The target is a YdhG-like domain-containing protein from an unclassified Sphingomonas, possibly one domain of a longer chain. Its site combines strands rich in charged and polar side chains with loops that offer both lysines and hydrophobic patches. The binder is a 65-residue miniprotein. All structures and effects described here come from computational prediction rather than measurement, and real binding may differ.

Target sequence: MSEADWRDAVIERVRQLIRAADPAVVETVKWKKPSNPAGVPVWERGGILCTGETYKDKVKLTFAQGAALPDPAGLFNASLDAGTRRAIDLREGDALDEQAFATLIRAAVAQNLASGAA

Starting binder: DPYIKFANMTVDQKFKAVAKLKTVEEAESFIEQFMKYIYYRPDSEDDPPIPMMADRRLEALKAAQ

Modelled complex:
């Protein structure tokens, strides 16, 4: 029933892009609380890849190992000073480069699987 | 008291604490305490990523056992 909420539409499109990029990625929901009873979607393969956080004025996609991922399209625009994580903040009206995002997801999967294979 | 402990830390200090977790038991305890701290609080931009990074640390510690 949230058909008008642009943040839900962003999360749904991100879900679709992740599934298309790697169908073996699993979505779970974590950290439910009274102020956010729906919780936070978490995408995993070989460990946590990223999360999709909804805030009042933005959606934040945080990549757990984002600092180790190639990002030639410059998708990361938040958490740039962090040691390991990076994030993509999307505000209303922002466009997400969907091909670059799918490539980033596949790179995150490869990073996790290489760490686990070692 | 997790309420007092985490209220007195900056976001950066919280992430540094996650990076210093050394055992599965420490990581599990951190996650449990941090979830108590944020359970009734309004969301903050960096509060959800802290348990995410703690979960990631826990994964690494379990793999090393």
């Amino acid at each position: 029933m949230s058909e008008a909420d642009w943040r839900d539409a962003v999360i749904e499109r991100v879900r679709q892009l992740i599934r298309a990029a790697d169908p073996a990625v699993v979505e779970t929901v974590k950290w439910k609380k009274p102020s956010n009873p729906a919780g936070v979607p978490v995408w995993e393969r070989g460990g946590i890849l990223c999360t999709g956080e909804t805030y009042k004025d933005k959606v934040k996609l945080t990549f757990a190992q984002g600092a180790a991922l190639p990002d030639p399209a410059g998708l990361f625009n938040a958490s740039l000073d962090a040691g390991t994580r990076r994030a993509i903040d999307l505000r209303e009206g922002d466009a997400l480069d969907e091909q670059a995002f799918a490539t980033l997801i596949r790179a995150a999967v490869a990073q996790n699987l290489a760490s686990g294979a070692a | 008291d997790p309420y007092i402990k985490f209220a007195n830390m900056t976001v950066d200090q919280k992430f540094k604490a996650v990076a210093k977790l050394k055992t599965v038991e420490e990581a599990e305890s951190f996650i449990e305490q941090f979830m108590k701290y944020i359970y009734y609080r309004p969301d903050s931009e960096d509060d959800p990523p802290i348990p995410m990074m703690a979960d990631r640390r826990l994964e690494a510690l379990k793999a090393a056992q």

At the start, the binder's third helix and the following loop run along target Trp31 to Ser35 and reach target Tyr55 and Lys58. Its fourth helix lies across the target's Trp31, Ile48 and neighboring strands. Each trial mutates the best binder so far, called the incumbent.

Assuming the binder acquires P42A/D55L, the complex is predicted to be much less stable. Binder Pro42, in the loop, only grazes target Lys33 and Ser35, whereas Asp55, in the fourth helix, forms a salt bridge with target Lys30. Leucine cannot pair with that charge, and alanine may loosen the loop. The variant cannot be placed reliably on the target, so both explanations remain conjecture.

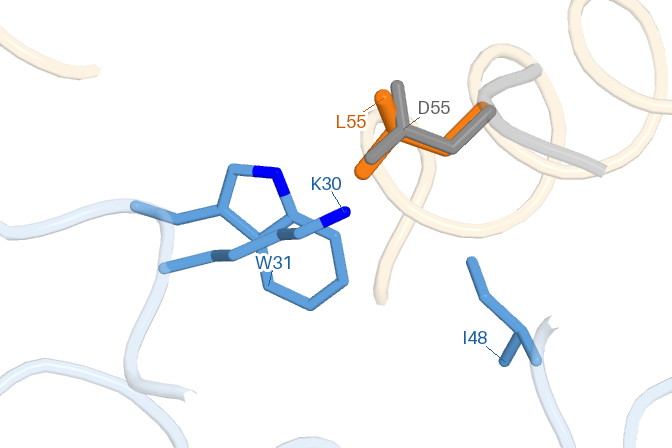
D55L, laid onto the earlier design's pose, is shown near target Lys30, Trp31 and Ile48, with the old side chain gray, the new one orange and target residues blue. Each close-up shows one of several predicted models, with close polar atoms joined by dashes; the text follows the consensus of the predictions, so the two can differ.

Predicted binding with P48G/P51L improves greatly. Both positions lie early in the fourth helix. Gly48 gives up most of proline's contact with target Glu53, Leu51 rests against target Trp31 as proline did, and binder Asp55 gains a hydrogen bond to that tryptophan. Leucine may suit both the helix and the indole ring better, although the trial does not separate the mutations. The incumbent now carries both.

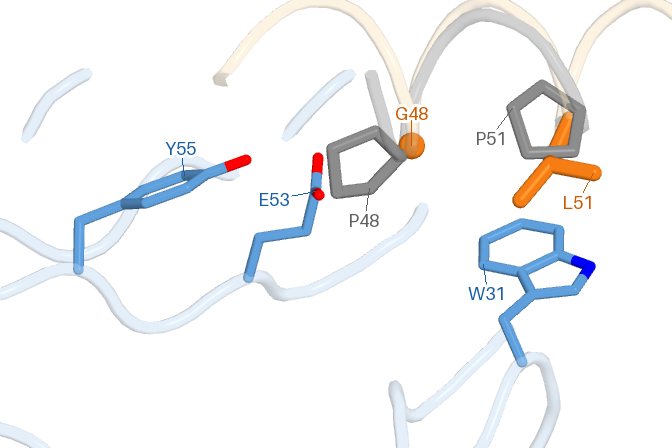
P48G/P51L is shown with target Trp31, Glu53 and Tyr55.

Judged against the incumbent, the I38E/P49N variant's modelled hold on the target is far looser. In the third helix, Glu38 forms a salt bridge with target Lys33 in place of isoleucine's backbone hydrogen bond. In the fourth, Asn49 meets target Arg85, which proline only brushed. These contacts do not explain the loss; the cost may lie in the binder's own fold.

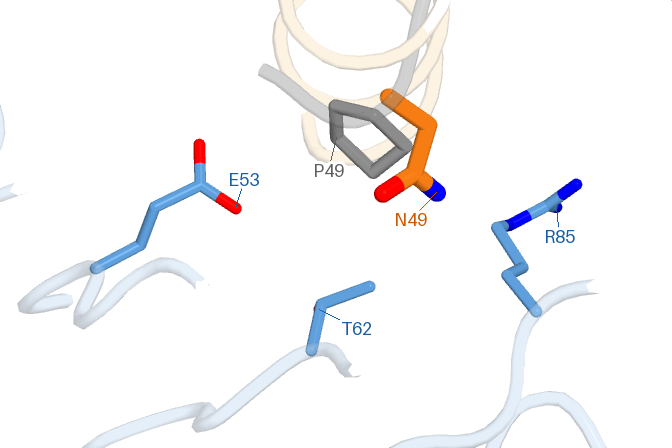
P49N is shown with target Glu53, Thr62 and Arg85.

Swapped into the incumbent, F34Y/S44H is expected to impair binding severely. Position 34, in the third helix, has no lasting target contact with either ring, and loop position 44 only skims target Tyr55 as serine or histidine. Binder Met53 shifts from target Ala64 to Arg85, but the interface offers no clear cause for so large a decline.

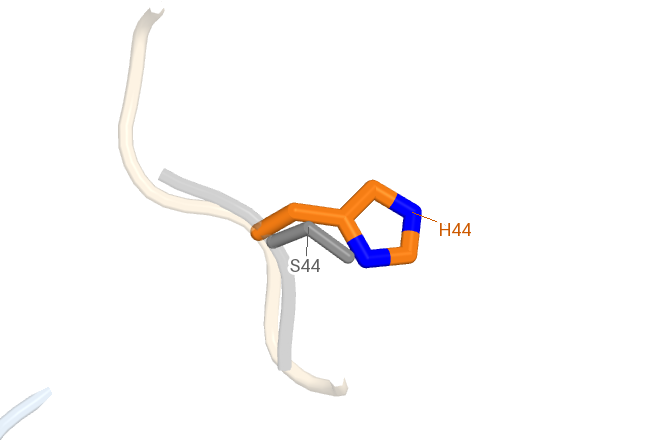
S44H is shown with no target residue close enough to be drawn.

With S44H/D55E, the complex should be about as stable as before, by prediction. His44 again makes little contact. Glu55 preserves the salt bridge to target Lys30 and trades the hydrogen bond to target Trp31 for contact with that ring and Ile48. Either acid apparently serves here. The tolerance of His44 also casts suspicion on F34Y in the previous trial. The incumbent stays.

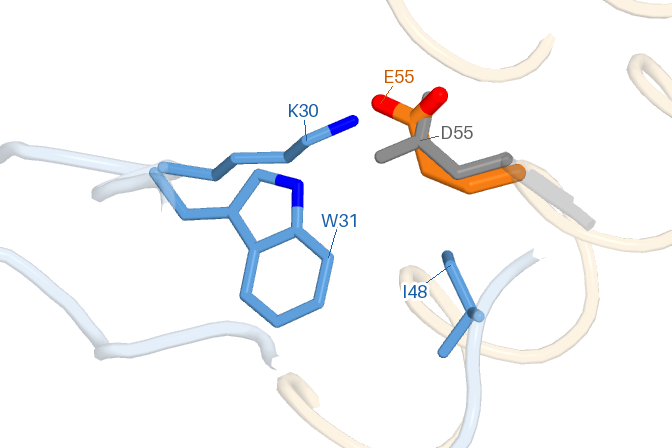
D55E is shown with target Lys30, Trp31 and Ile48.

Computed binding with L51F/E59G worsens. Phe51 still lies against target Trp31, but binder Met52 loses its contact with that ring and Asp55 its hydrogen bond, suggesting that the bulkier side chain disturbs its neighbors. Gly59 removes an acid close to target Glu44, along with a hydrogen bond to the backbone of target Ile48. Glycine may also weaken the fourth helix.

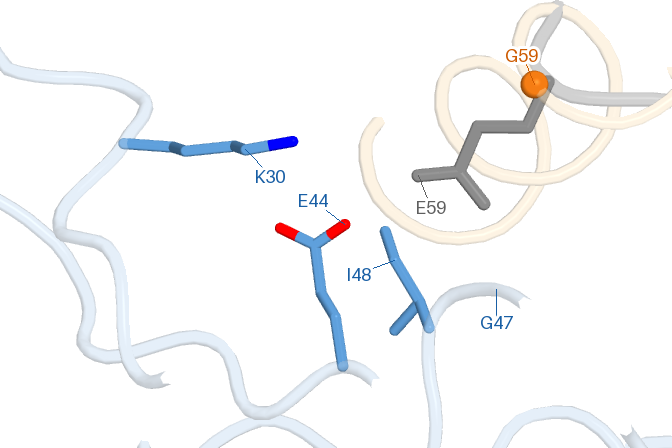
E59G is shown with target Lys30, Glu44, Gly47 and Ile48.

Beside the incumbent, S44P/M52W has a far looser predicted grip. Binder Met52, in the fourth helix, normally nestles among target Trp31, Ile48, Thr51, Thr62 and Ala64. A rigid indole may not fit where flexible methionine does, and Pro44 constrains the loop. No dependable bound arrangement emerges to distinguish these possibilities.

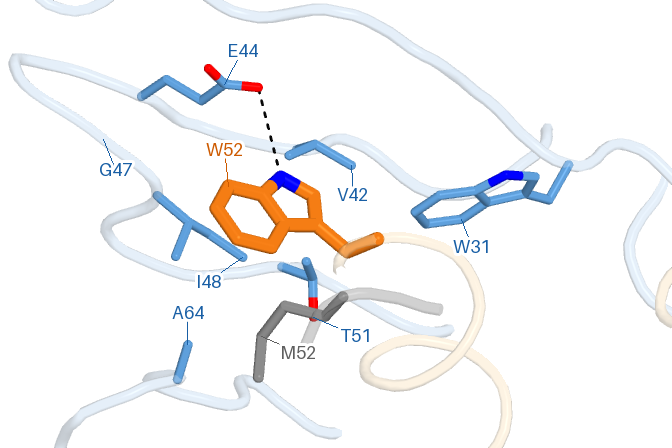
M52W is shown with target Trp31, Val42, Glu44, Gly47, Ile48, Thr51 and Ala64.

Introducing I38Y/M52F sharply impairs modelled binding. Tyr38 leans on target Trp31 and Lys33 and hydrogen-bonds to the Trp31 backbone. Phe52 keeps methionine's partners and adds target Cys50 and Phe63. However, binder Asp55 loses its hydrogen bond to target Trp31, and binder Arg56 its bonds to target Asn112 and the Ile48 backbone. The added bulk may displace the helix, buying nonpolar contact at the expense of polar bonds.

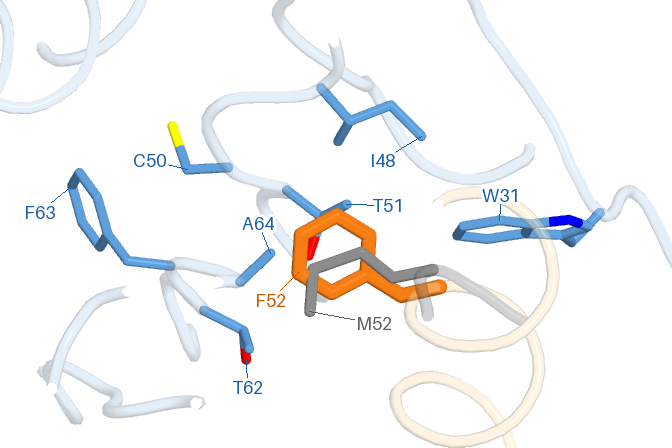
M52F is shown with target Trp31, Ile48, Cys50, Thr51, Thr62, Phe63 and Ala64.

If the binder takes on Y39F/E59A, the predicted stability of the complex is essentially unchanged. Phe39, ending the third helix, covers target Lys33 and Pro34 just as tyrosine does, so the hydroxyl seems dispensable. Ala59 loses the hydrogen bond to the target's Ile48 backbone, perhaps offset by relief of repulsion from target Glu44. Neither mutation is kept.

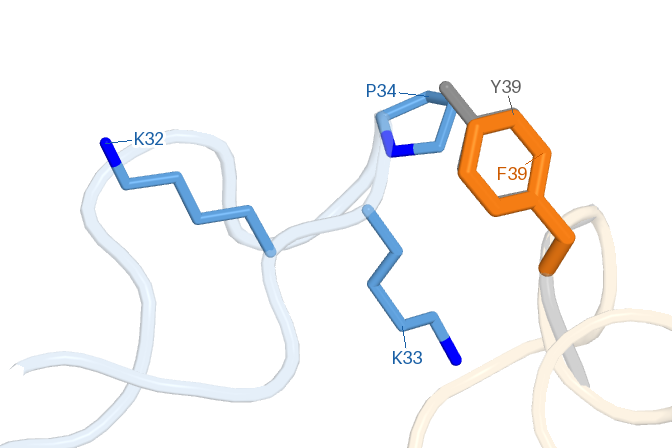
Y39F is shown with target Lys32, Lys33 and Pro34.

With Y40I/G48R, predicted binding worsens greatly. Binder Tyr40, in the loop, rests on target Pro34, a contact isoleucine fails to maintain. Arg48 reaches target Trp31, Val40, Glu53 and Tyr55 and hydrogen-bonds to the Thr54 backbone. These additions may not repay the loss of an aromatic ring against proline, or arginine itself may be awkward to accommodate.

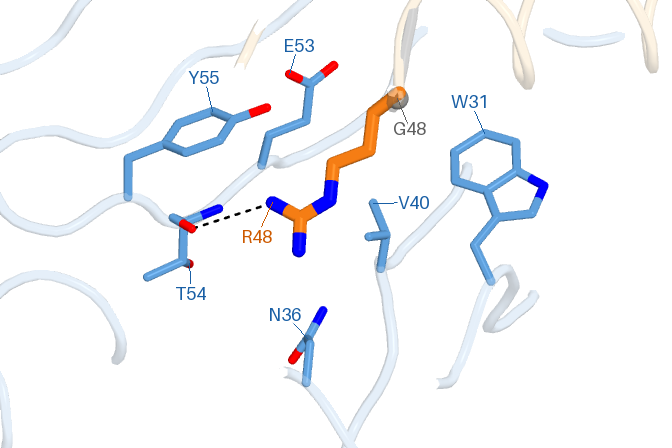
G48R is shown with target Trp31, Asn36, Val40, Glu53, Thr54 and Tyr55.

Compared with the incumbent, the E28K/G48P variant's computed hold is firmer. Position 28, in the third helix, stays clear of the target, so any effect is presumably indirect. The restored Pro48 fits against target Trp31 and Glu53 and may stiffen the start of its helix. Binder Arg56 gains a hydrogen bond to target Gln65, although Asp55 loses its bond to target Trp31 and approaches target Glu44. The pair shares the credit, and the incumbent becomes the starting binder with E28K/P51L.

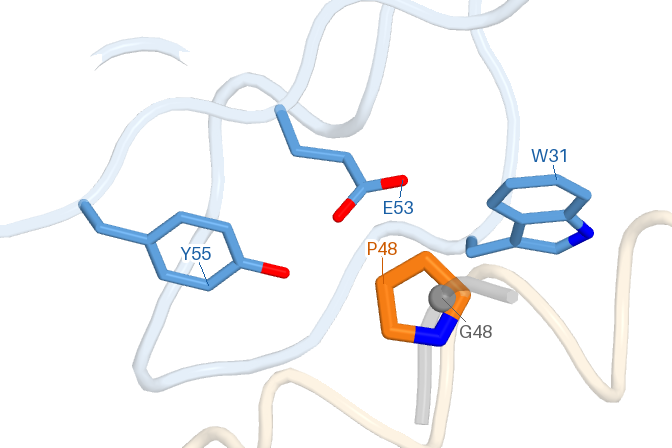
G48P is shown with target Trp31, Glu53 and Tyr55.

Placed in this incumbent, Y39A/R56T weakens predicted binding. Binder Arg56, in the fourth helix, hydrogen-bonds to target Gln65, Asn112 and the Ile48 backbone, a network too wide for threonine to span. Ala39 likewise retains only faint contact with target Lys33 and Pro34. Either truncation could account for the decline.

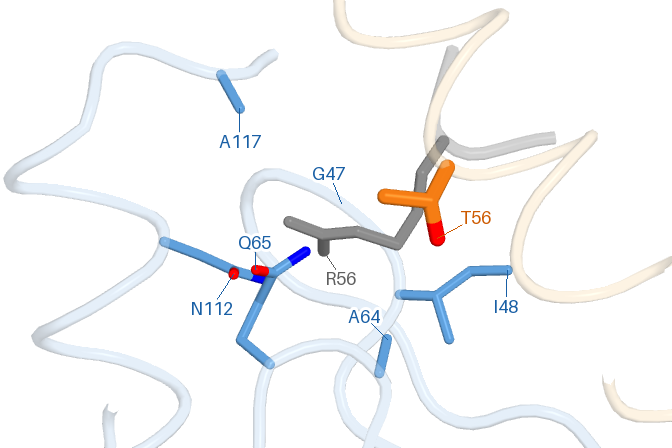
R56T is shown with target Gly47, Ile48, Ala64, Gln65 and Asn112.

Should the binder acquire E45I/R56H, the complex is expected to be far less stable. In the loop, Ile45 stays against target Tyr55 and Lys60 and gains a backbone hydrogen bond to the tyrosine, but forfeits glutamate's salt bridges to target Lys58 and Lys60. His56 touches target Gln65 without reproducing arginine's hydrogen bonds. Polar anchors thus disappear in separate parts of the site, which probably explains the loss.

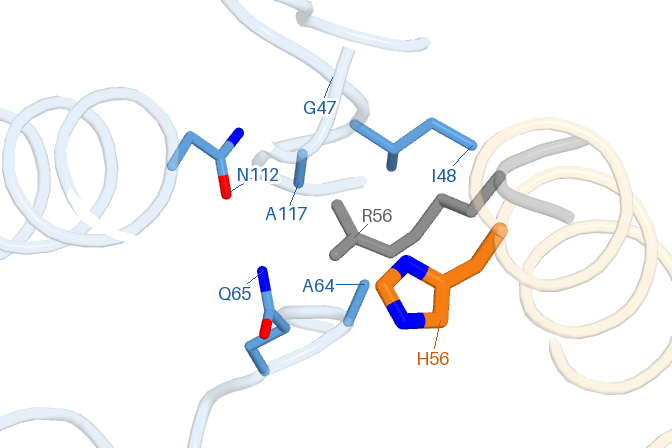
R56H is shown with target Gly47, Ile48, Ala64, Gln65 and Asn112.

Modelled binding with M35I/R56G falls steeply. Binder Met35, in the third helix, reaches target Trp31, which the shorter, branched isoleucine scarcely does. Gly56 abandons the arginine's network and may destabilize the fourth helix. Every replacement of Arg56 has accompanied a decline, though always alongside another mutation.

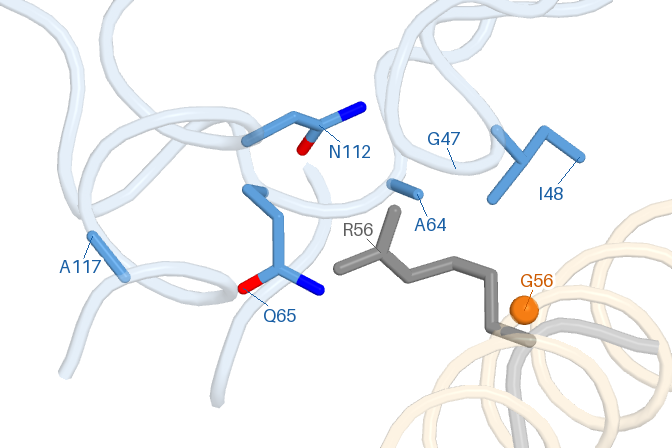
R56G is shown with target Gly47, Ile48, Ala64, Gln65 and Asn112.

Set against the incumbent, L51P/D55E has a much looser predicted hold. Glu55 keeps the salt bridge to target Lys30, and Pro51 still meets target Trp31, while binder Pro49 leaves target Arg85. Because D55E was tolerated earlier, proline is the likelier cause. It lacks a backbone amide hydrogen and may distort the helix here.

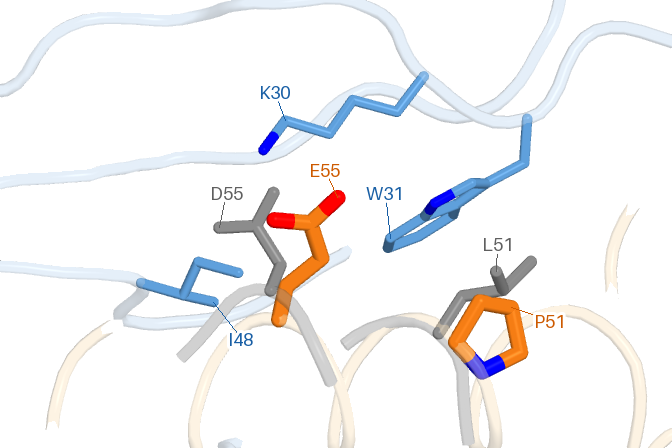
D55E/L51P is shown with target Lys30, Trp31 and Ile48.

Swapping in I38S/L51P greatly impairs binding in the prediction, and the binder's placement becomes uncertain. Leucine's contact with target Trp31 is again entrusted to proline. Serine could in principle keep Ile38's backbone hydrogen bond to target Lys33, but it removes hydrophobic bulk that may support the third helix.

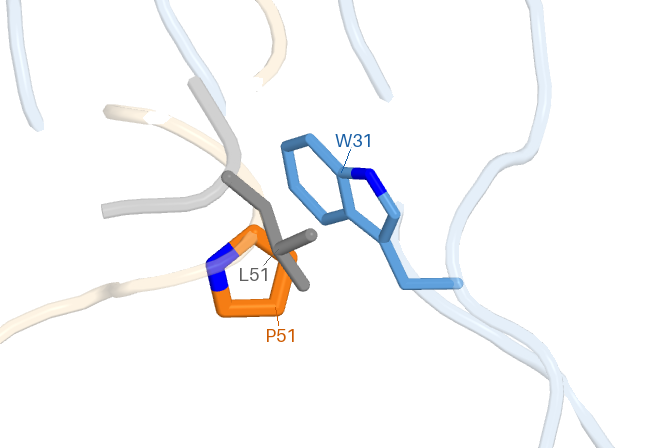
L51P is shown with target Trp31.

Assuming the binder gains E45H/L51G, the modelled complex is much less stable. His45 contacts target Tyr55 and bonds to it through the backbone, but the salt bridges to target Lys58 and Lys60 vanish. Gly51 leaves target Trp31 almost untouched, and although binder Phe34 and Met52 now reach the ring, they apparently cannot compensate.

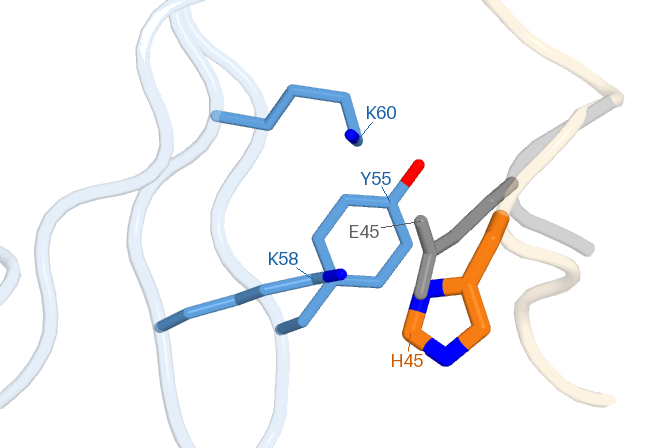
E45H is shown with target Tyr55, Lys58 and Lys60.

Predicted binding with Y39K/P49T worsens markedly. Lys39 keeps contact with target Pro34 but loses target Lys33, plausibly because like charges repel. Thr49 still meets target Arg85, yet lacks the proline ring that may organize the beginning of the fourth helix. The incumbent is retained.

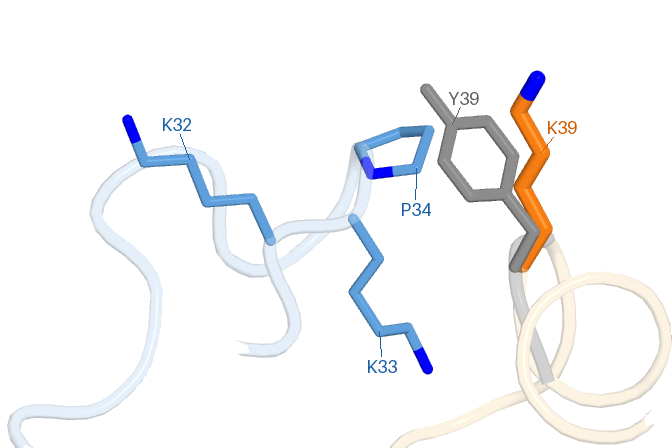
Y39K is shown with target Lys32, Lys33 and Pro34.

The best design overall is the starting binder with E28K/P51L. Its interface is modelled with confidence, and its predicted binding is far better than at the start.

Final binder: DPYIKFANMTVDQKFKAVAKLKTVEEAKSFIEQFMKYIYYRPDSEDDPPILMMADRRLEALKAAQ

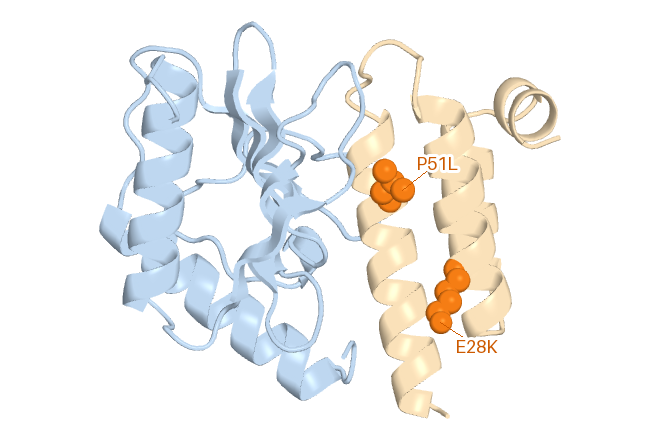
The final complex is shown with the target pale blue, the binder pale orange and the side chains that differ from the start as orange spheres.

Although paired mutations make individual assignments tentative, the predictions favor a binder that surrounds target Trp31 with moderately sized nonpolar side chains: Met35, Pro48 and especially Leu51. Flexible Met52 suits the adjoining patch around target Ile48 and Ala64. Aromatic rings at binder positions 39 and 40 cover target Pro34, with tyrosine or phenylalanine acceptable at 39. Around these, the predictions favor glutamate at 45 for target Lys58 and Lys60, either acid at 55 for target Lys30, and arginine at 56 for target Gln65, Asn112 and the Ile48 backbone. Binder Asp43, paired with target Lys33, persists but is untested, and Ile38 and Pro49 seem best preserved. The changes to avoid are proline or glycine at 51, large rings at 52, lysine at 39, and additional contacts gained by sacrificing the existing salt bridges and hydrogen bonds at 45 and 56.